Mutations in a minibinder against UTP--glucose-1-phosphate uridylyltransferase

The target is UTP--glucose-1-phosphate uridylyltransferase from candidate phyla bacteria.

Target sequence: MKKADKIRKVVIAAAGYGTRFLPATKNQPKEMLPIIDKPIIQYLVEEAVEAGIEDVILVTRSGQSAIENHFDTNFELEHFLEHNGKEELLGKVRTISRMANYVYVRQHKYLPYGNGSPLLTVKDLIGKNERFIYMFGDDLVSSKTPCTKQIMDYSDGRGPGSPPSRGFPLRDL

Starting minibinder sequence: MEYTLIFKFTDIDGQPVRAEIDMGDDPDKIKVSAKSSEPLSEESLRRMDELADALRELARRRGGAESLTVDDIRRILRAVFQ

Backbone model:
């Protein structure tokens, strides 16, 4: 009795205001705050892709384009890097936009409190019989649990509709 | 208009295009627009209209625009722009 269901989609909730991180988040989402040389959200996407995720659904607030711009191809930058022979940097930049299939969801109306609101919005986008991972885009900095690497799978192959009520955030450091 | 979905694809001319799909509960209010670095060809613009019509038709059959999944939209997008 084998599980044939591979989880191929992650939903990353990144529509919050980030008030805990003001003033740094005045004009950028907290998920774009850098850790070393990458924004927080890039680490999450890289871990998801390493675990076999193909589709990354990014839920953002209307009026915030920084996350979209980060994962979109920047043709002017790529042309500049290529023209100037910066092949290693060009590869790093291209990998960001090419490592997954991105879908952006701009929420126009702020839903009621709690991180569950993005899940209610997007669960119908996935289809009732498909399993997916749900995570918060700032988990590395907002969790008080010990750091553990985490993409959880519905491993027991229970029937459809096992809600992701137990999605585990990536642990903070 | 409850949310906007954004899909990236390559049009028939090989140009990267960003399709923006305004969603809500009314299928007849689904709107599709495109953004690209160069203007879309007349054929690509016509195919954007076909995409919008196909999305509206599928949503009407399923009783609402919120019934469209990411996979549904990608399948239609690929069929229209193959």
């Amino acid at each position: 009795m084998k599980k044939a269901d591979k989880i191929r989609k992650v939903v990353i909730a990144a529509a919050g205001y980030g008030t805990r991180f003001l003033p740094a988040t005045k004009n950028q989402p907290k998920e774009m705050l850098p850790i070393i040389d990458k924004p927080i959200i890039q680490y999450l996407v890289e871990e998801a892709v390493e675990a076999g995720i193909e589709d990354v659904i990014l839920v953002t607030r209307s009026g915030q384009s920084a996350i979209e711009n980060h994962f979109d191809t920047n043709f002017e930058l790529e042309h500049f890097l290529e023209h100037n022979g910066k092949e290693e940097l060009l590869g790093k930049v291209r990998t960001i936009s090419r490592m997954a299939n991105y879908v952006y969801v701009r929420q126009h109306k702020y839903l009621p409190y709690g991180n569950g609101s993005p899940l209610l919005t997007v669960k119908d986008l996935i289809g009732k019989n498909e399993r997916f991972i749900y995570m918060f885009g700032d988990d590395l900095v907002s969790s008080k649990t010990p750091c553990t690497k985490q993409i959880m799978d519905y491993s027991d192959g229970r029937g459809p509709g096992s809600p992701p009520s137990r999605g585990f955030p990536l642990r903070d450091l | 208009m409850e949310y906007t979905l954004i899909f990236k694809f390559t049009d028939i001319d090989g140009q990267p295009v960003r399709a923006e799909i305004d969603m809500g509960d009314d299928p007849d209010k689904i709107k599709v627009s495109a953004k690209s670095s160069e203007p879309l060809s007349e054929e690509s613009l016509r195919r954007m209209d076909e995409l919008a019509d196909a999305l509206r038709e599928l949503a009407r059959r399923r009783g609402g625009a919120e019934s469209l999944t990411v996979d549904d939209i990608r399948r239609i997008l690929r069929a229209v722009f193959q």

All structures and effects on binding described here are computed predictions, not measurements.

The first candidate changes binder arginine 74 to methionine and is predicted to bind more weakly than its parent, the starting design. Arg74, in helix 2, forms a salt bridge with target Asp55, whereas the uncharged methionine only grazes target Asp55 and Val103. A new salt bridge between binder Asp71 and target Arg8 apparently does not compensate.

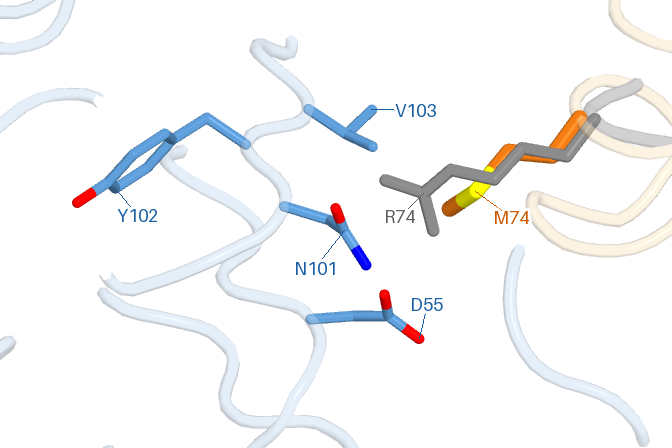
Arginine 74 to methionine, with the old side chain in gray, the new one in orange and target residues, including Asp55 and Val103, in blue. Throughout, dashed lines are the polar contacts of just the one model drawn; the description keeps to bonds found in a majority of the models.

Mutating binder arginine 74 to alanine is predicted to weaken binding greatly. No reliable bound structure emerges, but the two replacements together suggest that the charge pair with target Asp55 matters. Arg74 stays.

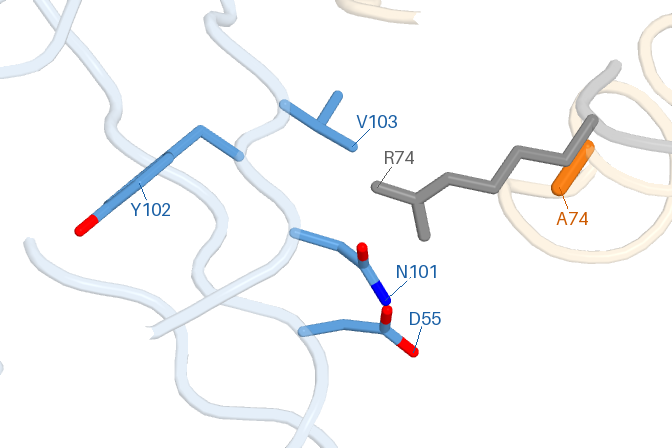
Arginine 74 to alanine, near target Asp55 and Val103.

With binder lysine 8 to glutamate and leucine 68 to alanine, predicted binding is essentially unchanged, and neither mutation is kept. In strand 1, Lys8 pairs with target Asp72; glutamate puts a like charge there but hydrogen bonds to target Thr73, which may offset the loss. Binder loop position 68 makes little contact in either form.

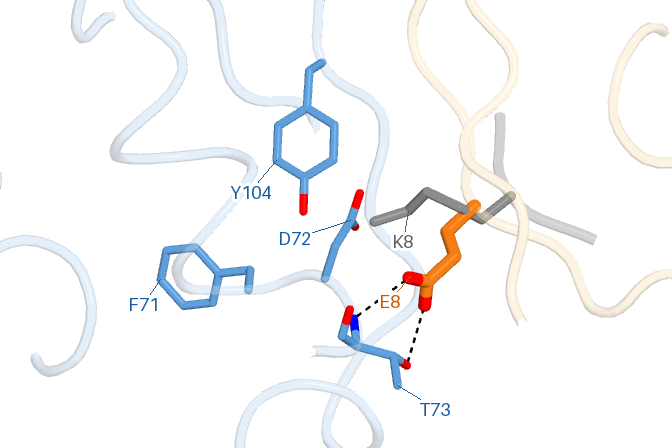
Lysine 8 to glutamate, near target Asp72, Thr73 and Tyr104.

With binder glutamate 2 to aspartate and isoleucine 6 to valine, the modelled interface improves, and this candidate becomes the parent. Val6 keeps the backbone hydrogen bond to target Tyr104 and still lies against Tyr104 and Arg106, while binder Thr4 gains contact with that arginine. Binder position 2 only brushes target His108, before and after. These small differences do not reveal which mutation is responsible.

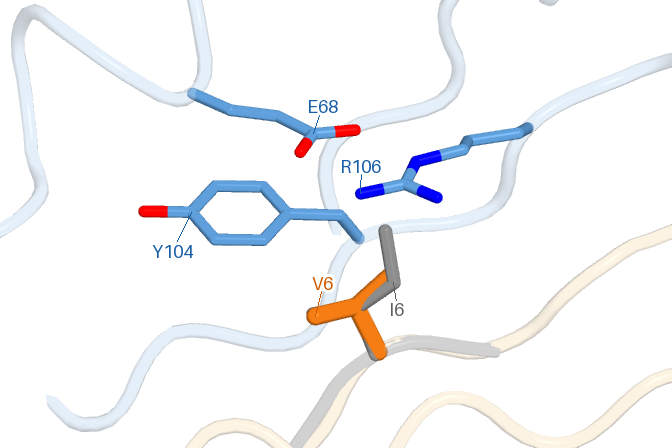
Isoleucine 6 to valine, near target Glu68, Tyr104 and Arg106.

Changing binder proline 16 to arginine makes computed binding go down, so the parent stands. Both side chains rest against target Phe75 from strand 2, and the contacts do not explain the drop.

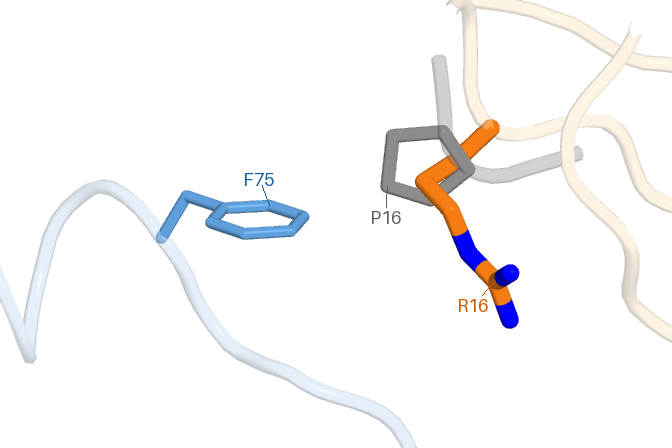
Proline 16 to arginine, beside target Phe75.

Binder threonine 4 to glutamate, combined with proline 16 to isoleucine, leaves computed binding about level and is not adopted. Glu4 keeps the backbone hydrogen bond to target Arg106 and trades a hydrogen bond with target His108 for a salt bridge with Arg106, possibly an even exchange. Ile16 meets target Phe75 as proline does.

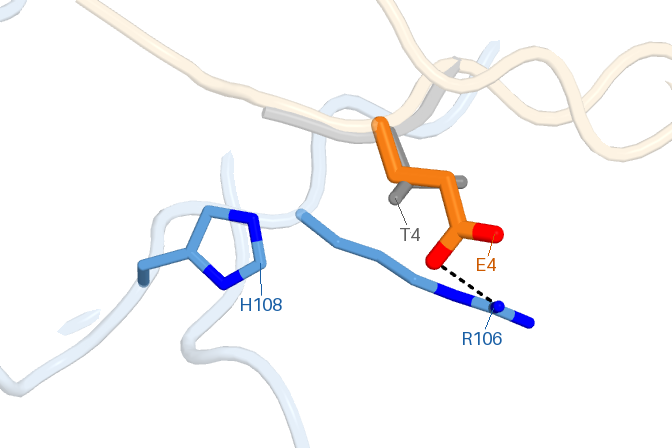
Threonine 4 to glutamate, near target Arg106 and His108.

The candidate carrying glutamate 20 to lysine and glutamate 66 to alanine is predicted to bind more weakly and is set aside. Binder Glu20, in strand 2, forms a salt bridge with target Arg106, and lysine replaces it with a like-charge approach. Ala66 removes a loop charge close to target Asp124. The charge reversal is the likelier cause, although neither mutation is tested alone.

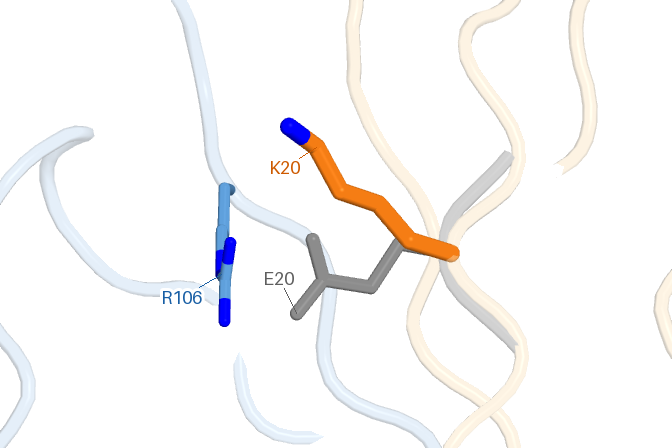
Glutamate 20 to lysine, beside target Arg106.

On changing binder arginine 18 to tyrosine, the modelled interface deteriorates sharply. From strand 2, Arg18 forms salt bridges with target Glu68 and Asp72. Tyrosine touches Asp72 and hydrogen bonds to the backbone of target Thr73 but supplies no charge, and binder Lys8 also loses its bridge to Asp72. This acidic patch appears to favor a positive partner, and Arg18 is retained.

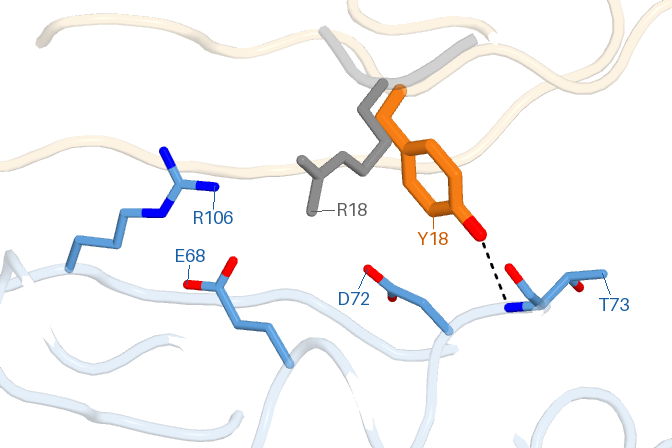
Arginine 18 to tyrosine, near target Glu68, Asp72 and Thr73.

Together, binder valine 6 to leucine and lysine 8 to leucine make predicted binding much weaker, and both are discarded. In the parent, Val6 sits against target Tyr104 and Arg106, and Lys8 pairs with target Asp72. Leucine generally suits a strand less well than valine, but this candidate cannot be placed reliably on the target, so the cause remains open.

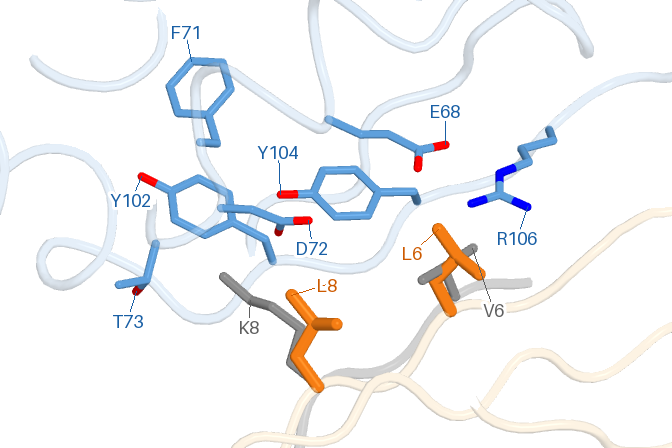
Valine 6 to leucine and lysine 8 to leucine, overlaid on the parent's pose near target Asp72, Tyr104 and Arg106.

Mutating binder phenylalanine 7 to glutamate sends computed binding steeply down, and the parent is unchanged. The ring in strand 1 lies against target Val103, which glutamate hardly reaches. Binder Leu5 also shifts from target Val105 to Val103, and binder Val6 loses contact with target Arg106. A charge probably fits this hydrophobic surface poorly.

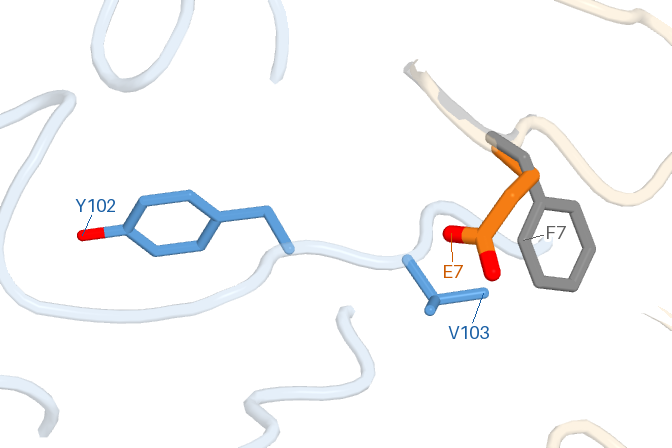
Phenylalanine 7 to glutamate, near target Tyr102 and Val103.

Binder leucine 5 to methionine with phenylalanine 7 to tyrosine has no clear effect on predicted binding and is not carried forward. Tyr7 preserves the contact with target Val103, while Met5 keeps target Leu125 but loses Val105. These strand positions seem to tolerate side chains of similar size and character.

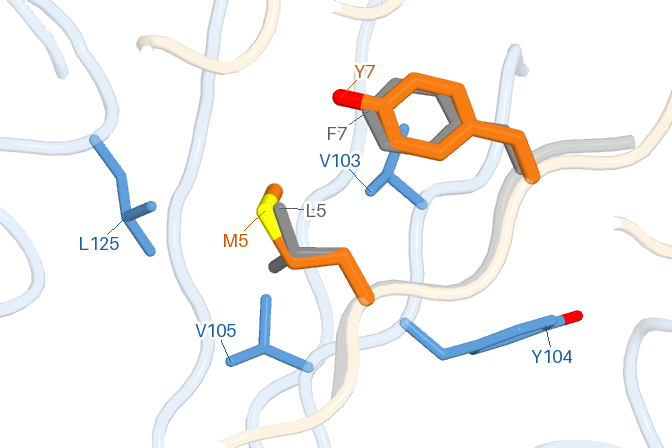
Leucine 5 to methionine and phenylalanine 7 to tyrosine, near target Val103, Val105 and Leu125.

Changing binder methionine 1 to glycine leaves the modelled interface much the same, and Met1 stays. This terminal residue has no persistent contact with the target, and glycine only skims target His108.

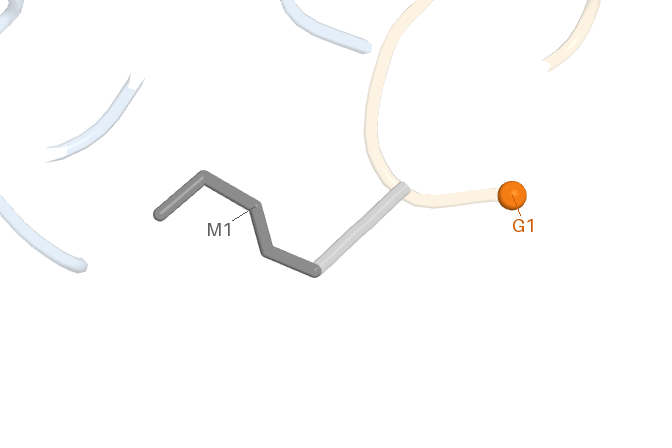
Methionine 1 to glycine, with the parent overlaid on the candidate's pose.

Mutating binder lysine 8 to proline is predicted to strengthen binding, giving a new parent. The salt bridge to target Asp72 disappears, but Pro8 nestles against target Tyr102 and Tyr104, and binder Arg18 gains a hydrogen bond to target Asn69. Fitting a compact ring against the two aromatic side chains is plausibly worth more than the lost charge pair.

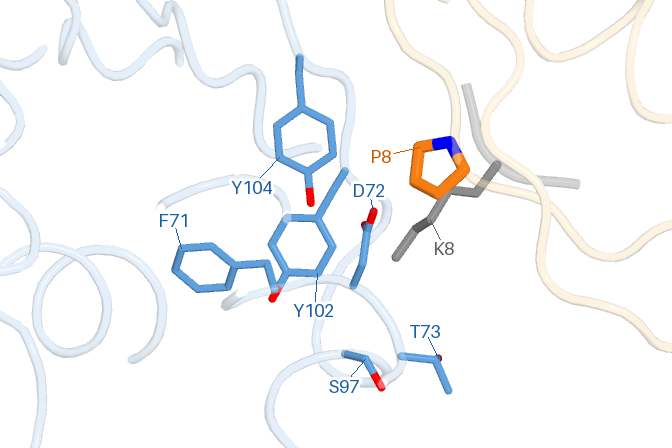
Lysine 8 to proline, near target Asp72, Tyr102 and Tyr104.

With binder leucine 68 to proline and arginine 78 to isoleucine, computed binding holds steady, and neither is adopted. Loop position 68 stays at the fringe of target Asp124 and Leu125, while position 78 in helix 2 gives up only a faint contact with target Asn101.

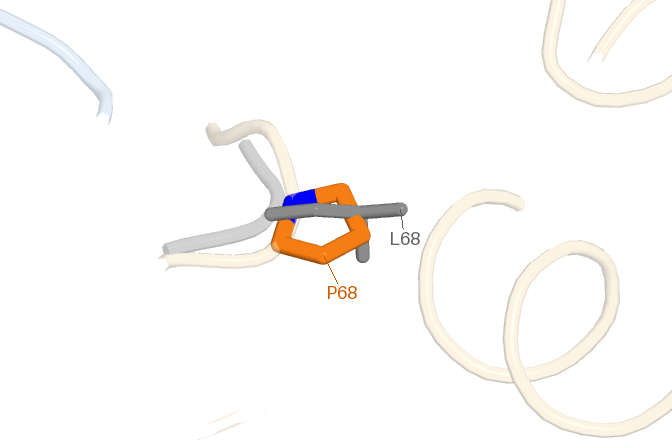
Leucine 68 to proline in the binder.

The candidate with proline 16 to valine and valine 70 to alanine has weaker predicted binding and is dropped. Binder position 16 moves its contact from target Phe75 to Thr73. In helix 2, Ala70 retains the backbone hydrogen bond to target Leu125 but loses valine's packing against Val103 and Leu125. Either change could account for the result.

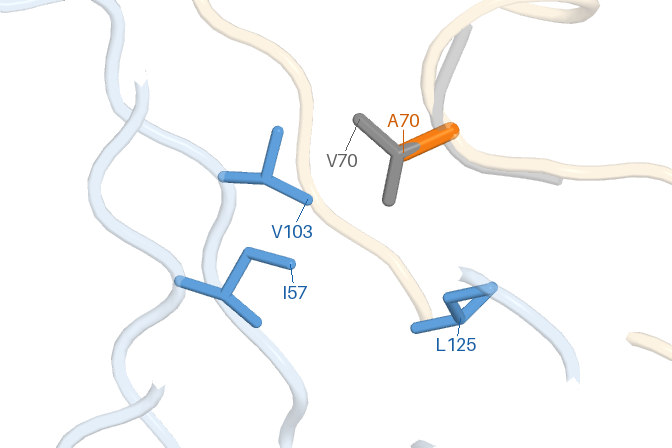
Valine 70 to alanine, near target Ile57, Val103 and Leu125.

Changing binder phenylalanine 7 to serine is predicted to weaken binding, so Phe7 remains. Serine scarcely reaches target Val103, binder Leu5 again shifts away from target Val105, and binder Pro8 loses target Tyr102. Alongside the glutamate and tyrosine results, this suggests a preference for a large aromatic side chain.

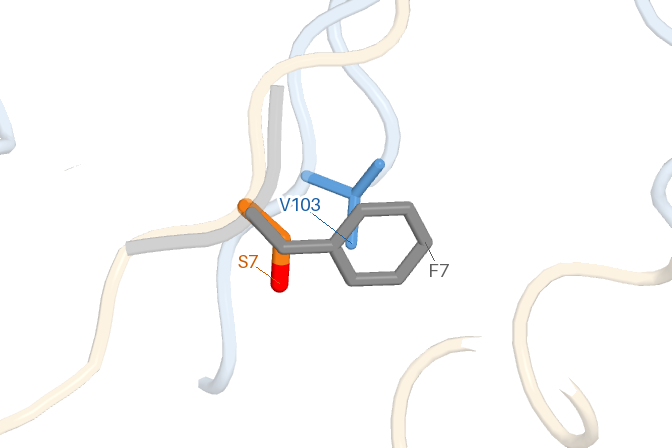
Phenylalanine 7 to serine, beside target Val103.

Binder proline 16 to arginine, now made in the parent containing Pro8, gives stronger predicted binding and is kept. Arg16 still lies against target Phe75, but also contacts Thr73 and forms a salt bridge with Asp72. Binder Arg18 adds packing against target Glu68 and Asn69, and binder Arg78 hydrogen bonds to target Asn101. The same mutation lowers computed binding when Lys8 is present, so removing that lysine may free Asp72 for the arginine.

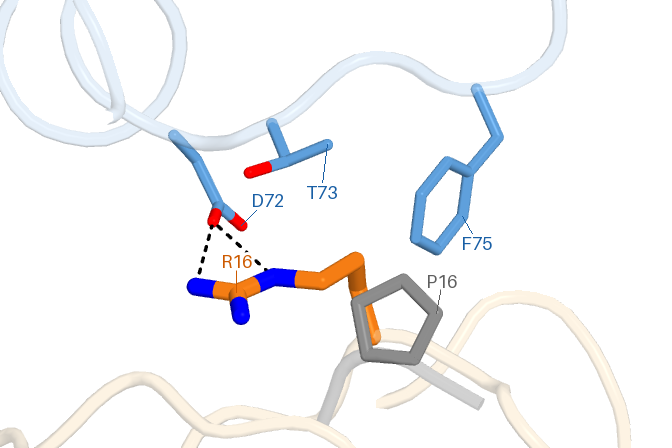
Proline 16 to arginine, near target Asp72, Thr73 and Phe75.

The candidate with glycine 14 to isoleucine is predicted to bind far more weakly and is rejected. Binder Gly14, in strand 2, only grazes target Phe75, and the candidate yields no dependable complex to inspect. A branched side chain may disturb a backbone shape that glycine permits, although the contacts cannot confirm this.

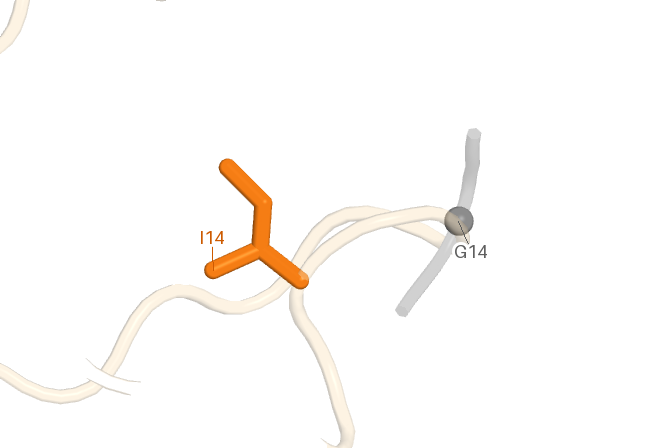
Glycine 14 to isoleucine, overlaid on the parent's pose.

The best design carries glutamate 2 to aspartate, isoleucine 6 to valine, lysine 8 to proline and proline 16 to arginine. It is predicted to bind much more tightly than the starting design, and its interface is modelled with confidence.

Final sequence: MDYTLVFPFTDIDGQRVRAEIDMGDDPDKIKVSAKSSEPLSEESLRRMDELADALRELARRRGGAESLTVDDIRRILRAVFQ

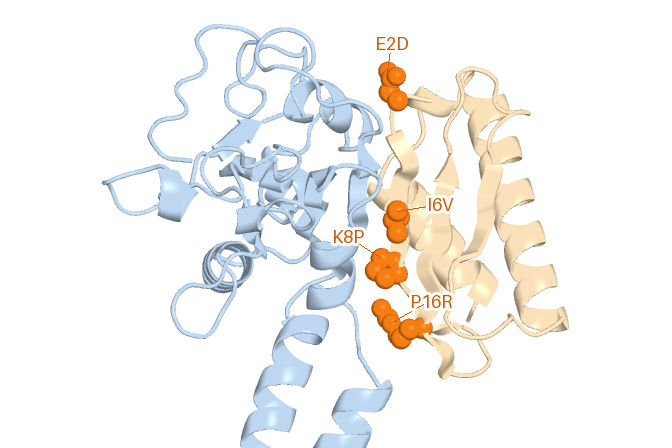
The final complex, with the target in pale blue, the binder in pale orange and the side chains that differ from the start as orange spheres.

The predictions favor a binder whose first strand pairs with the target's strand, through backbone hydrogen bonds from binder positions 4 and 6 to target Arg106 and Tyr104. Around this pairing they favor nonpolar packing: an aromatic residue at position 7 against target Val103, a leucine-sized residue at 5 against target Leu125, proline at 8 against target Tyr102 and Tyr104, and probably valine at 6 and 70.

They also favor complementary charges, with binder Arg74 at target Asp55, binder Arg18 at target Glu68 and Asp72, and probably binder Glu20 at target Arg106. Arginine at binder position 16 helps alongside Pro8 but not Lys8. Binder positions 1, 68 and 78 appear tolerant. The changes to avoid, on these predictions, are removing the positive charge at 18 or 74, placing a small polar or acidic residue at 7, replacing Gly14 with a bulky side chain and, less certainly, setting a lysine at 20 opposite target Arg106.